# Substitutions in a minibinder against a Bacillaceae post-transcriptional regulator

Target, a Bacillaceae post-transcriptional regulator or one domain of it: MKKNHHPYQRFYHRLTPALVSKVEEFRLLGYESVQLDSLWNYFIKKKWKNAQQDVRIYQLVSDIIALKPGDFMNYATVEAYRSSPLLTDQNREEIQYLFHPQKER

Starting minibinder, 91 residues: GLREKVKAALKLVAALLAKIKGDSPAAREVREAVAKYTDIVENEDLSNKELKELIKKIIDALLKIKKFPGIDPKEAGKIYAELIDALEAPN

Predicted complex (target, then binder):
Amino acid sequence: MKKNHHPYQRFYHRLTPALVSKVEEFRLLGYESVQLDSLWNYFIKKKWKNAQQDVRIYQLVSDIIALKPGDFMNYATVEAYRSSPLLTDQNREEIQYLFHPQKER
Amino acid sequence: GLREKVKAALKLVAALLAKIKGDSPAAREVREAVAKYTDIVENEDLSNKELKELIKKIIDALLKIKKFPGIDPKEAGKIYAELIDALEAPN
Repeated sequence: MKKNHHPYQRFYHRLTPALVSKVEEFRLLGYESVQLDSLWNYFIKKKWKNAQQDVRIYQLVSDIIALKPGDFMNYATVEAYRSSPLLTDQNREEIQYLFHPQKER
Repeated sequence: GLREKVKAALKLVAALLAKIKGDSPAAREVREAVAKYTDIVENEDLSNKELKELIKKIIDALLKIKKFPGIDPKEAGKIYAELIDALEAPN
């Protein structure tokens, strides 16, 4: 069974161009590990957690267009902790490192 | 029809494009694309299949426009929704 059965899944195909554009935008800003599925999960699990019965697609597109990297990265960090059943002390720092793009000198 | 929906959406895209200031290579690319698509829809007899291919190109242009400062995400979202409606319209 899929992890999340969200009421807005029916819009996914129509939203894909906007989602892909946002992934490309984030990658140009230095967030190279951003994935389409991770971005979709941010929207359905956080931004649109409380789905509206009378939602219009333009509202969802507006939310995608407006998303800032900081809001997404905060969610991605928390989700890595929650979604990792094998999270150990050894893994914790590595996981945080992956979600905060930093150049090591 | 579909042609009239595409013309209407292009007018909205052009209005949004007019808010972009400056003459960067990215701005020129988008202005040239929108001008080309406008000329095509005004002067060529396009099948519904060809109109839908043009709609996909217009969506791509819109997604480039929304990256510029001063572009209202809500306004861009409404134009996107109209283009998707046109793309999915039966004939």

The site is a helical surface formed by two stretches of the target, one around Pro17 and Ser21, the other around Tyr58 and Ile65. The binder meets it with helices 3 and 4. All structures and effects on binding are computed estimates, not measurements.

Each candidate makes one substitution in the template, the best binder so far.

## Leucine 63 to glutamate

Q: What happens when this helix 3 leucine becomes glutamate?

A: The candidate is predicted to bind far more weakly. Leu63 rests against the target's Pro17, Ala18 and Ser21, whereas glutamate yields no reliable complex, probably because burying a charge there is costly.

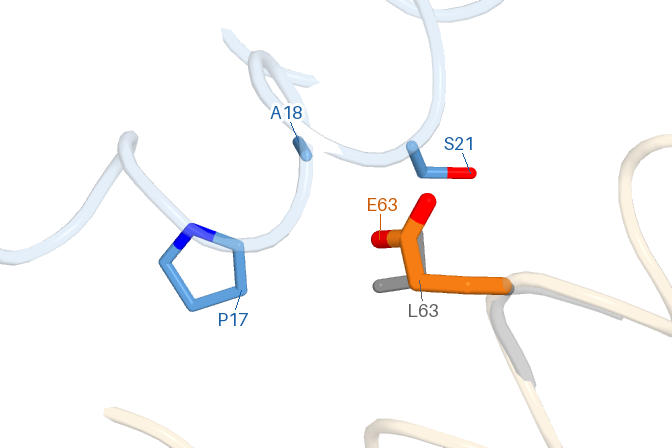
Leucine 63 (gray) to glutamate (orange), overlaid on the template's pose, with target Pro17, Ala18 and Ser21 (blue). Throughout, dashed lines are the polar contacts of just the one model drawn; the text counts only contacts that most of the models share.

## Alanine 81 to leucine

Q: How does leucine fare in place of this helix 4 alanine?

A: It is predicted to be very harmful. Ala81 sits against the target's Tyr58, and with leucine the binder cannot be placed with confidence. Space seems limited here.

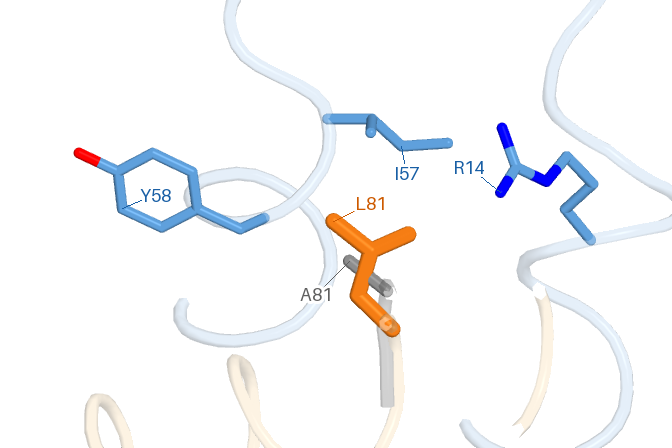
Alanine 81 to leucine, with target Arg14, Ile57 and Tyr58.

## Tyrosine 80 to glutamine

Q: What if glutamine replaces the neighboring tyrosine?

A: Much weaker binding is predicted. Tyr80 hydrogen-bonds to the target backbone at Arg14 and Ala18 and lies against Pro17, Ala18 and Val61. Glutamine gives no dependable pose, presumably lacking the ring's bulk and reach.

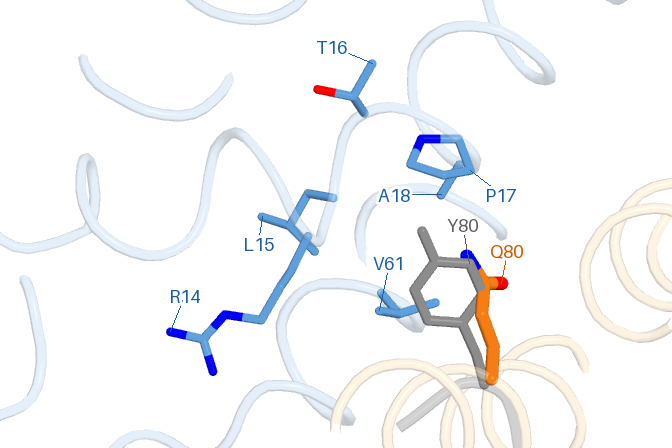
Tyrosine 80 to glutamine, overlaid on the template's pose, with target Arg14, Pro17, Ala18 and Val61.

## Glycine 77 to methionine

Q: What does a methionine side chain do at this helix 4 position?

A: The substitution is predicted to be harmful. Gly77 grazes the target's Tyr58, Val61, Ser62 and Ile65, while methionine meets Ala18, Ser21 and Ile65 in a shifted pose. New contacts form elsewhere, but binder Leu63 leaves target Ala18 and Ser21, which may outweigh them.

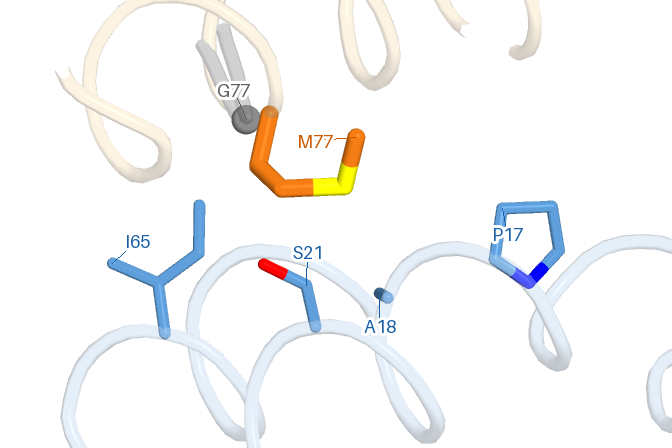
Glycine 77 to methionine, with the template overlaid on the new pose beside target Ala18, Ser21 and Ile65.

## Isoleucine 59 to valine

Q: Does trimming this helix 3 side chain matter?

A: It is predicted to be harmless. Either residue only brushes the target's Pro17, and the template keeps isoleucine.

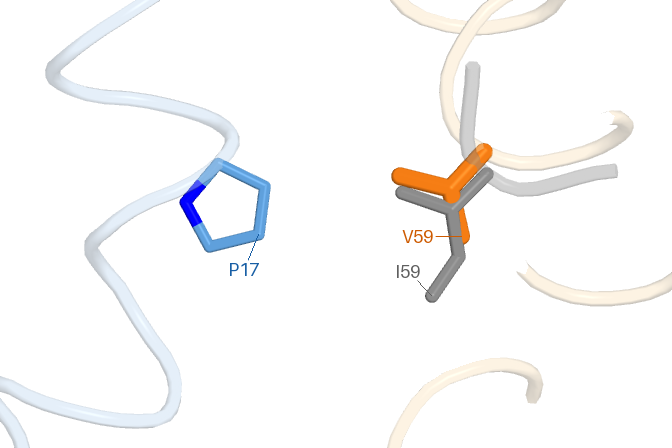
Isoleucine 59 to valine, with target Pro17.

## Glycine 77 to tyrosine

Q: How does an aromatic ring fare at position 77?

A: This candidate is predicted to bind much more weakly. Glycine's light contact gives way to an uncertain pose. Together with methionine, this suggests that helix 4 passes too close to the target for a large residue.

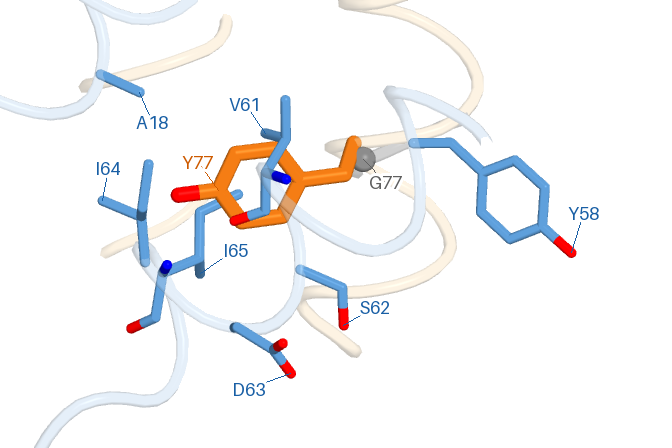
Glycine 77 to tyrosine, overlaid on the template's pose, with target Tyr58, Val61, Ser62 and Ile65.

## Glutamate 88 to arginine

Q: What follows from reversing this charge on helix 4?

A: The reversal is predicted to be very harmful. Glu88 lies against the target's Arg14 and forms a salt bridge with it. Arginine leaves no trustworthy complex, plausibly because the two positive charges repel.

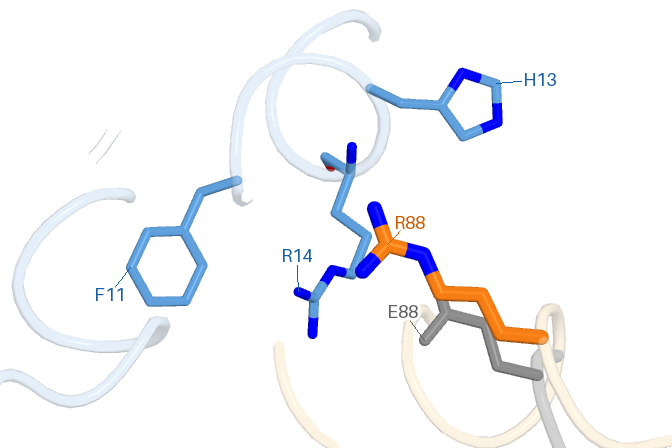
Glutamate 88 to arginine, overlaid on the template's pose, with target Phe11, His13 and Arg14.

## Isoleucine 84 to tyrosine

Q: What about tyrosine one turn earlier, at position 84?

A: Predicted binding is about the same. Isoleucine contacts the target's Arg14, and tyrosine also reaches Pro17, while the backbone of binder Pro73 gains a hydrogen bond to target Ser62. These additions bring no evident benefit, so Ile84 stays.

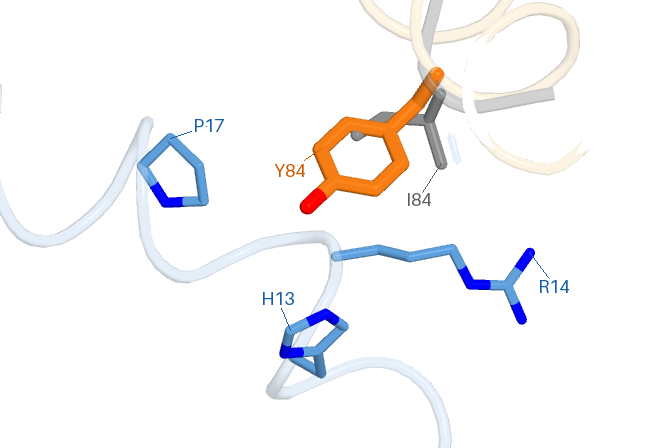
Isoleucine 84 to tyrosine, with target His13, Arg14 and Pro17.

## Lysine 67 to arginine

Q: Does it matter which positive residue occupies this helix 3 position?

A: With arginine, the candidate is predicted to bind more tightly, and it becomes the template. Lysine hardly reaches the target's Ser21. Arginine hydrogen-bonds to that serine's backbone and side chain, forms a salt bridge with target Glu24 and leans on Glu25. Its broad guanidinium group probably lets it serve several partners at once.

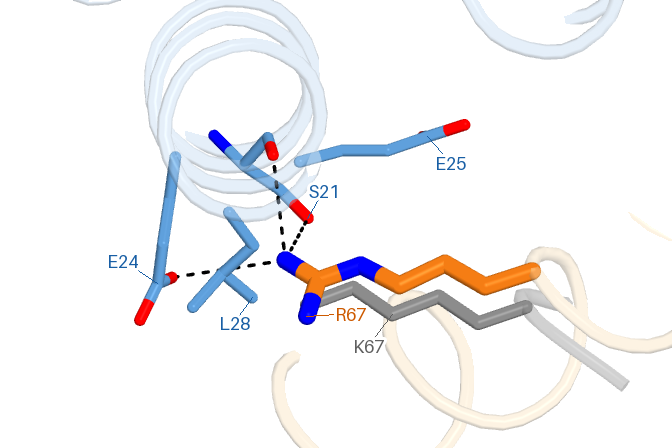
Lysine 67 to arginine, with target Ser21, Glu24, Glu25 and Leu28.

## Lysine 74 to glutamate

Q: What happens when this helix 4 lysine turns acidic?

A: The substitution is predicted to be helpful, and it joins Arg67 in the template. The backbone hydrogen bond to target Ser62 persists, and glutamate adds packing against target Tyr58, which may explain the gain.

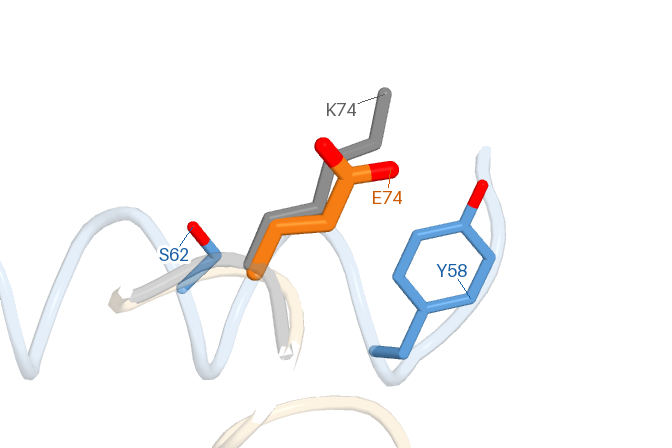
Lysine 74 to glutamate, with target Tyr58 and Ser62.

## Tyrosine 80 to phenylalanine

Q: What is the effect of removing the hydroxyl from binder Tyr80?

A: The candidate is predicted to bind more weakly. The ring still meets the target's Pro17, Ala18 and Val61, but the hydrogen bonds to its backbone disappear. The hydroxyl appears to contribute, and tyrosine stays.

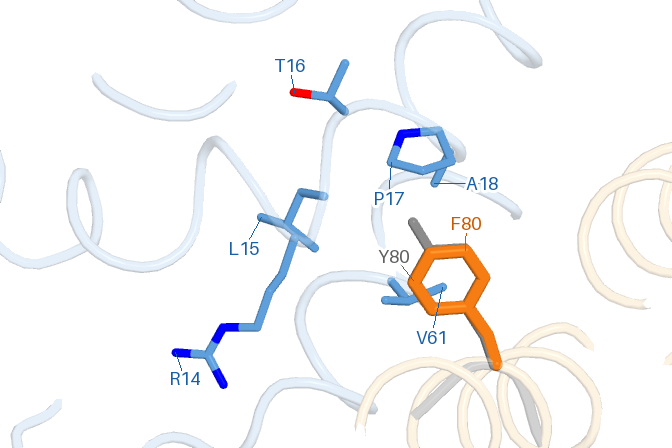
Tyrosine 80 to phenylalanine, with target Arg14, Pro17, Ala18 and Val61.

## Leucine 63 to glycine

Q: How does the binder fare with glycine at position 63?

A: It is predicted to bind far more weakly. Leucine's packing against target Pro17, Ala18 and Ser21 dwindles to a faint touch on Ser21. Binder Arg67 also loses its bonds to the side chains of target Ser21 and Glu24, suggesting that leucine helps position it.

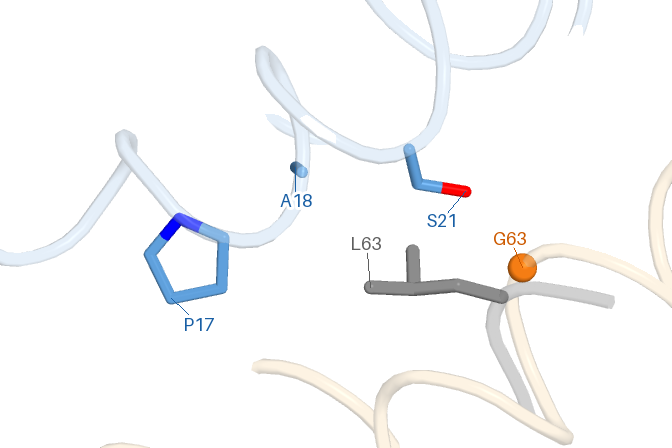
Leucine 63 to glycine, with target Pro17, Ala18 and Ser21.

## Glutamate 74 to aspartate

Q: Does a shorter acid at position 74 change anything?

A: Shortening is predicted to be harmless, and the template keeps glutamate. Aspartate retains the backbone hydrogen bond to target Ser62 and trades packing against Tyr58 for another bond to that serine, perhaps an even exchange.

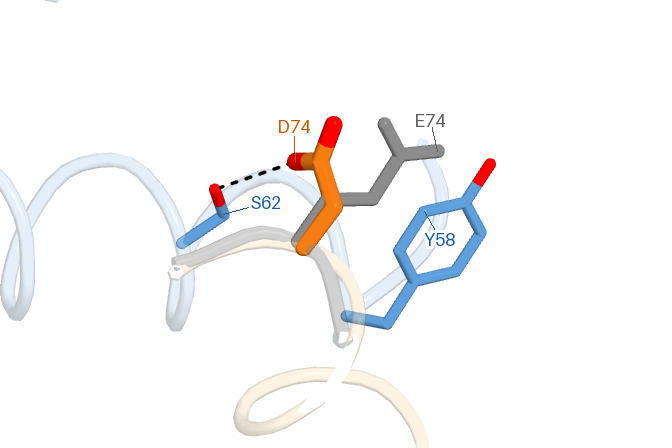
Glutamate 74 to aspartate, with target Tyr58 and Ser62.

## Leucine 63 to valine

Q: What if position 63 stays hydrophobic but becomes valine?

A: This is predicted to be very harmful. Valine contacts target Ser21 and hydrogen-bonds to it through the backbone, but loses Pro17 and Ala18. Binder Ile59 now meets target Pro17, while binder Glu74 loses its bond to target Ser62. Valine seems too short to cover leucine's patch.

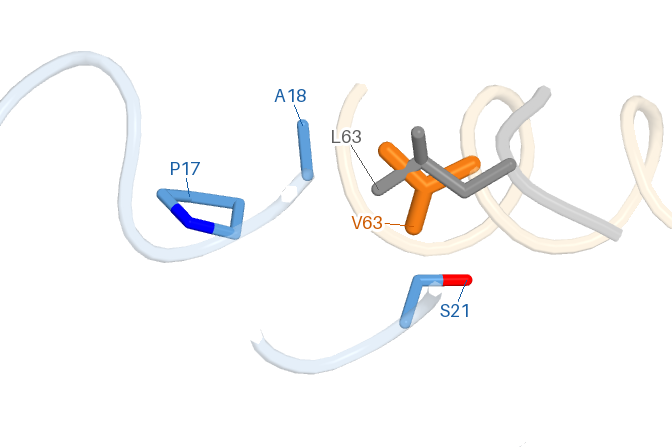
Leucine 63 to valine, with target Pro17, Ala18 and Ser21.

## Arginine 67 to lysine

Q: With binder Glu74 in place, what does returning to lysine do?

A: Weaker binding is predicted, so arginine remains. Lysine only skims the target's Ser21 and Glu25, and the lost hydrogen bonds and Glu24 salt bridge probably account for the drop.

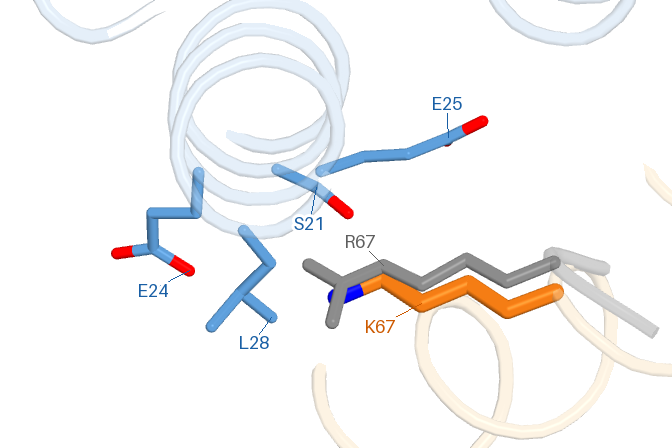
Arginine 67 to lysine, with target Ser21, Glu24, Glu25 and Leu28.

## Lysine 66 to alanine

Q: How does alanine fare in place of this helix 3 lysine?

A: The candidate is predicted to bind more tightly and becomes the template. Lysine forms a salt bridge with target Glu25 but also sits near the target's positive Lys22. Alanine gives up both and keeps contact with target Ile65, which binder Leu63 now reaches too. Less repulsion and closer packing may outweigh the lost bridge.

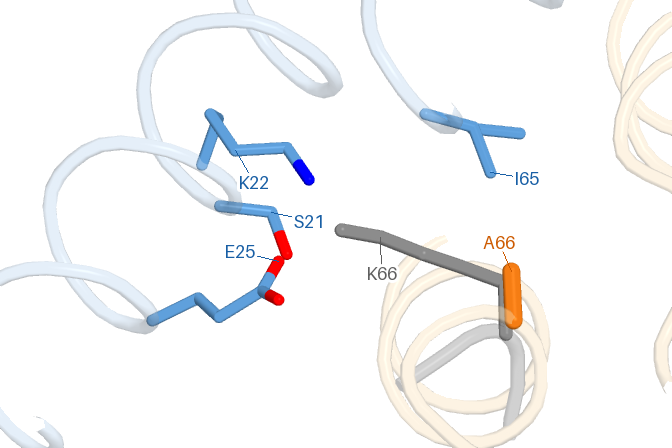
Lysine 66 to alanine, with target Ser21, Lys22, Glu25 and Ile65.

## Lysine 78 to arginine

Q: What does arginine do at this helix 4 position?

A: It is predicted to be harmless. Both residues lie against target Tyr58, and arginine adds a hydrogen bond to it without apparent benefit. The template keeps lysine.

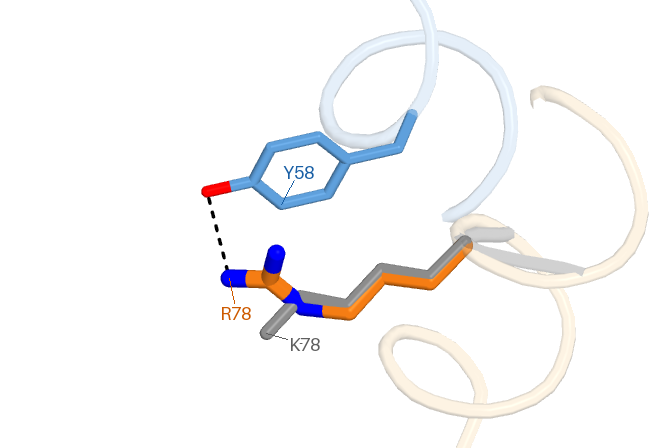
Lysine 78 to arginine, with target Tyr58.

## The final design and what the target wants

The best design carries lysine 66 to alanine, lysine 67 to arginine and lysine 74 to glutamate, and is predicted to bind far more tightly than the start.

Final sequence: GLREKVKAALKLVAALLAKIKGDSPAAREVREAVAKYTDIVENEDLSNKELKELIKKIIDALLKIARFPGIDPEEAGKIYAELIDALEAPN

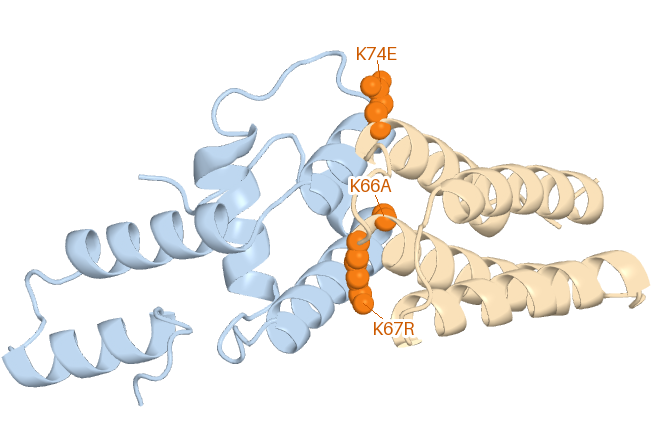
The final complex, with the target pale blue, the binder pale orange and the substituted side chains as orange spheres.

On binder helix 3, the predictions favor leucine at 63 to cover target Pro17, Ala18 and Ser21, arginine at 67 to engage target Ser21 and Glu24, and a small, neutral alanine at 66. On helix 4, they favor tyrosine at 80, for both ring and hydroxyl, either acid at 74, and glutamate at 88 beside target Arg14, although the final model shows packing there without the salt bridge.

Binder positions 59, 78 and 84 tolerate the alternatives tried. The predictions argue against bulky residues at 77 and 81, a shorter or acidic side chain at 63, and positive charge facing the target's Arg14 or Lys22.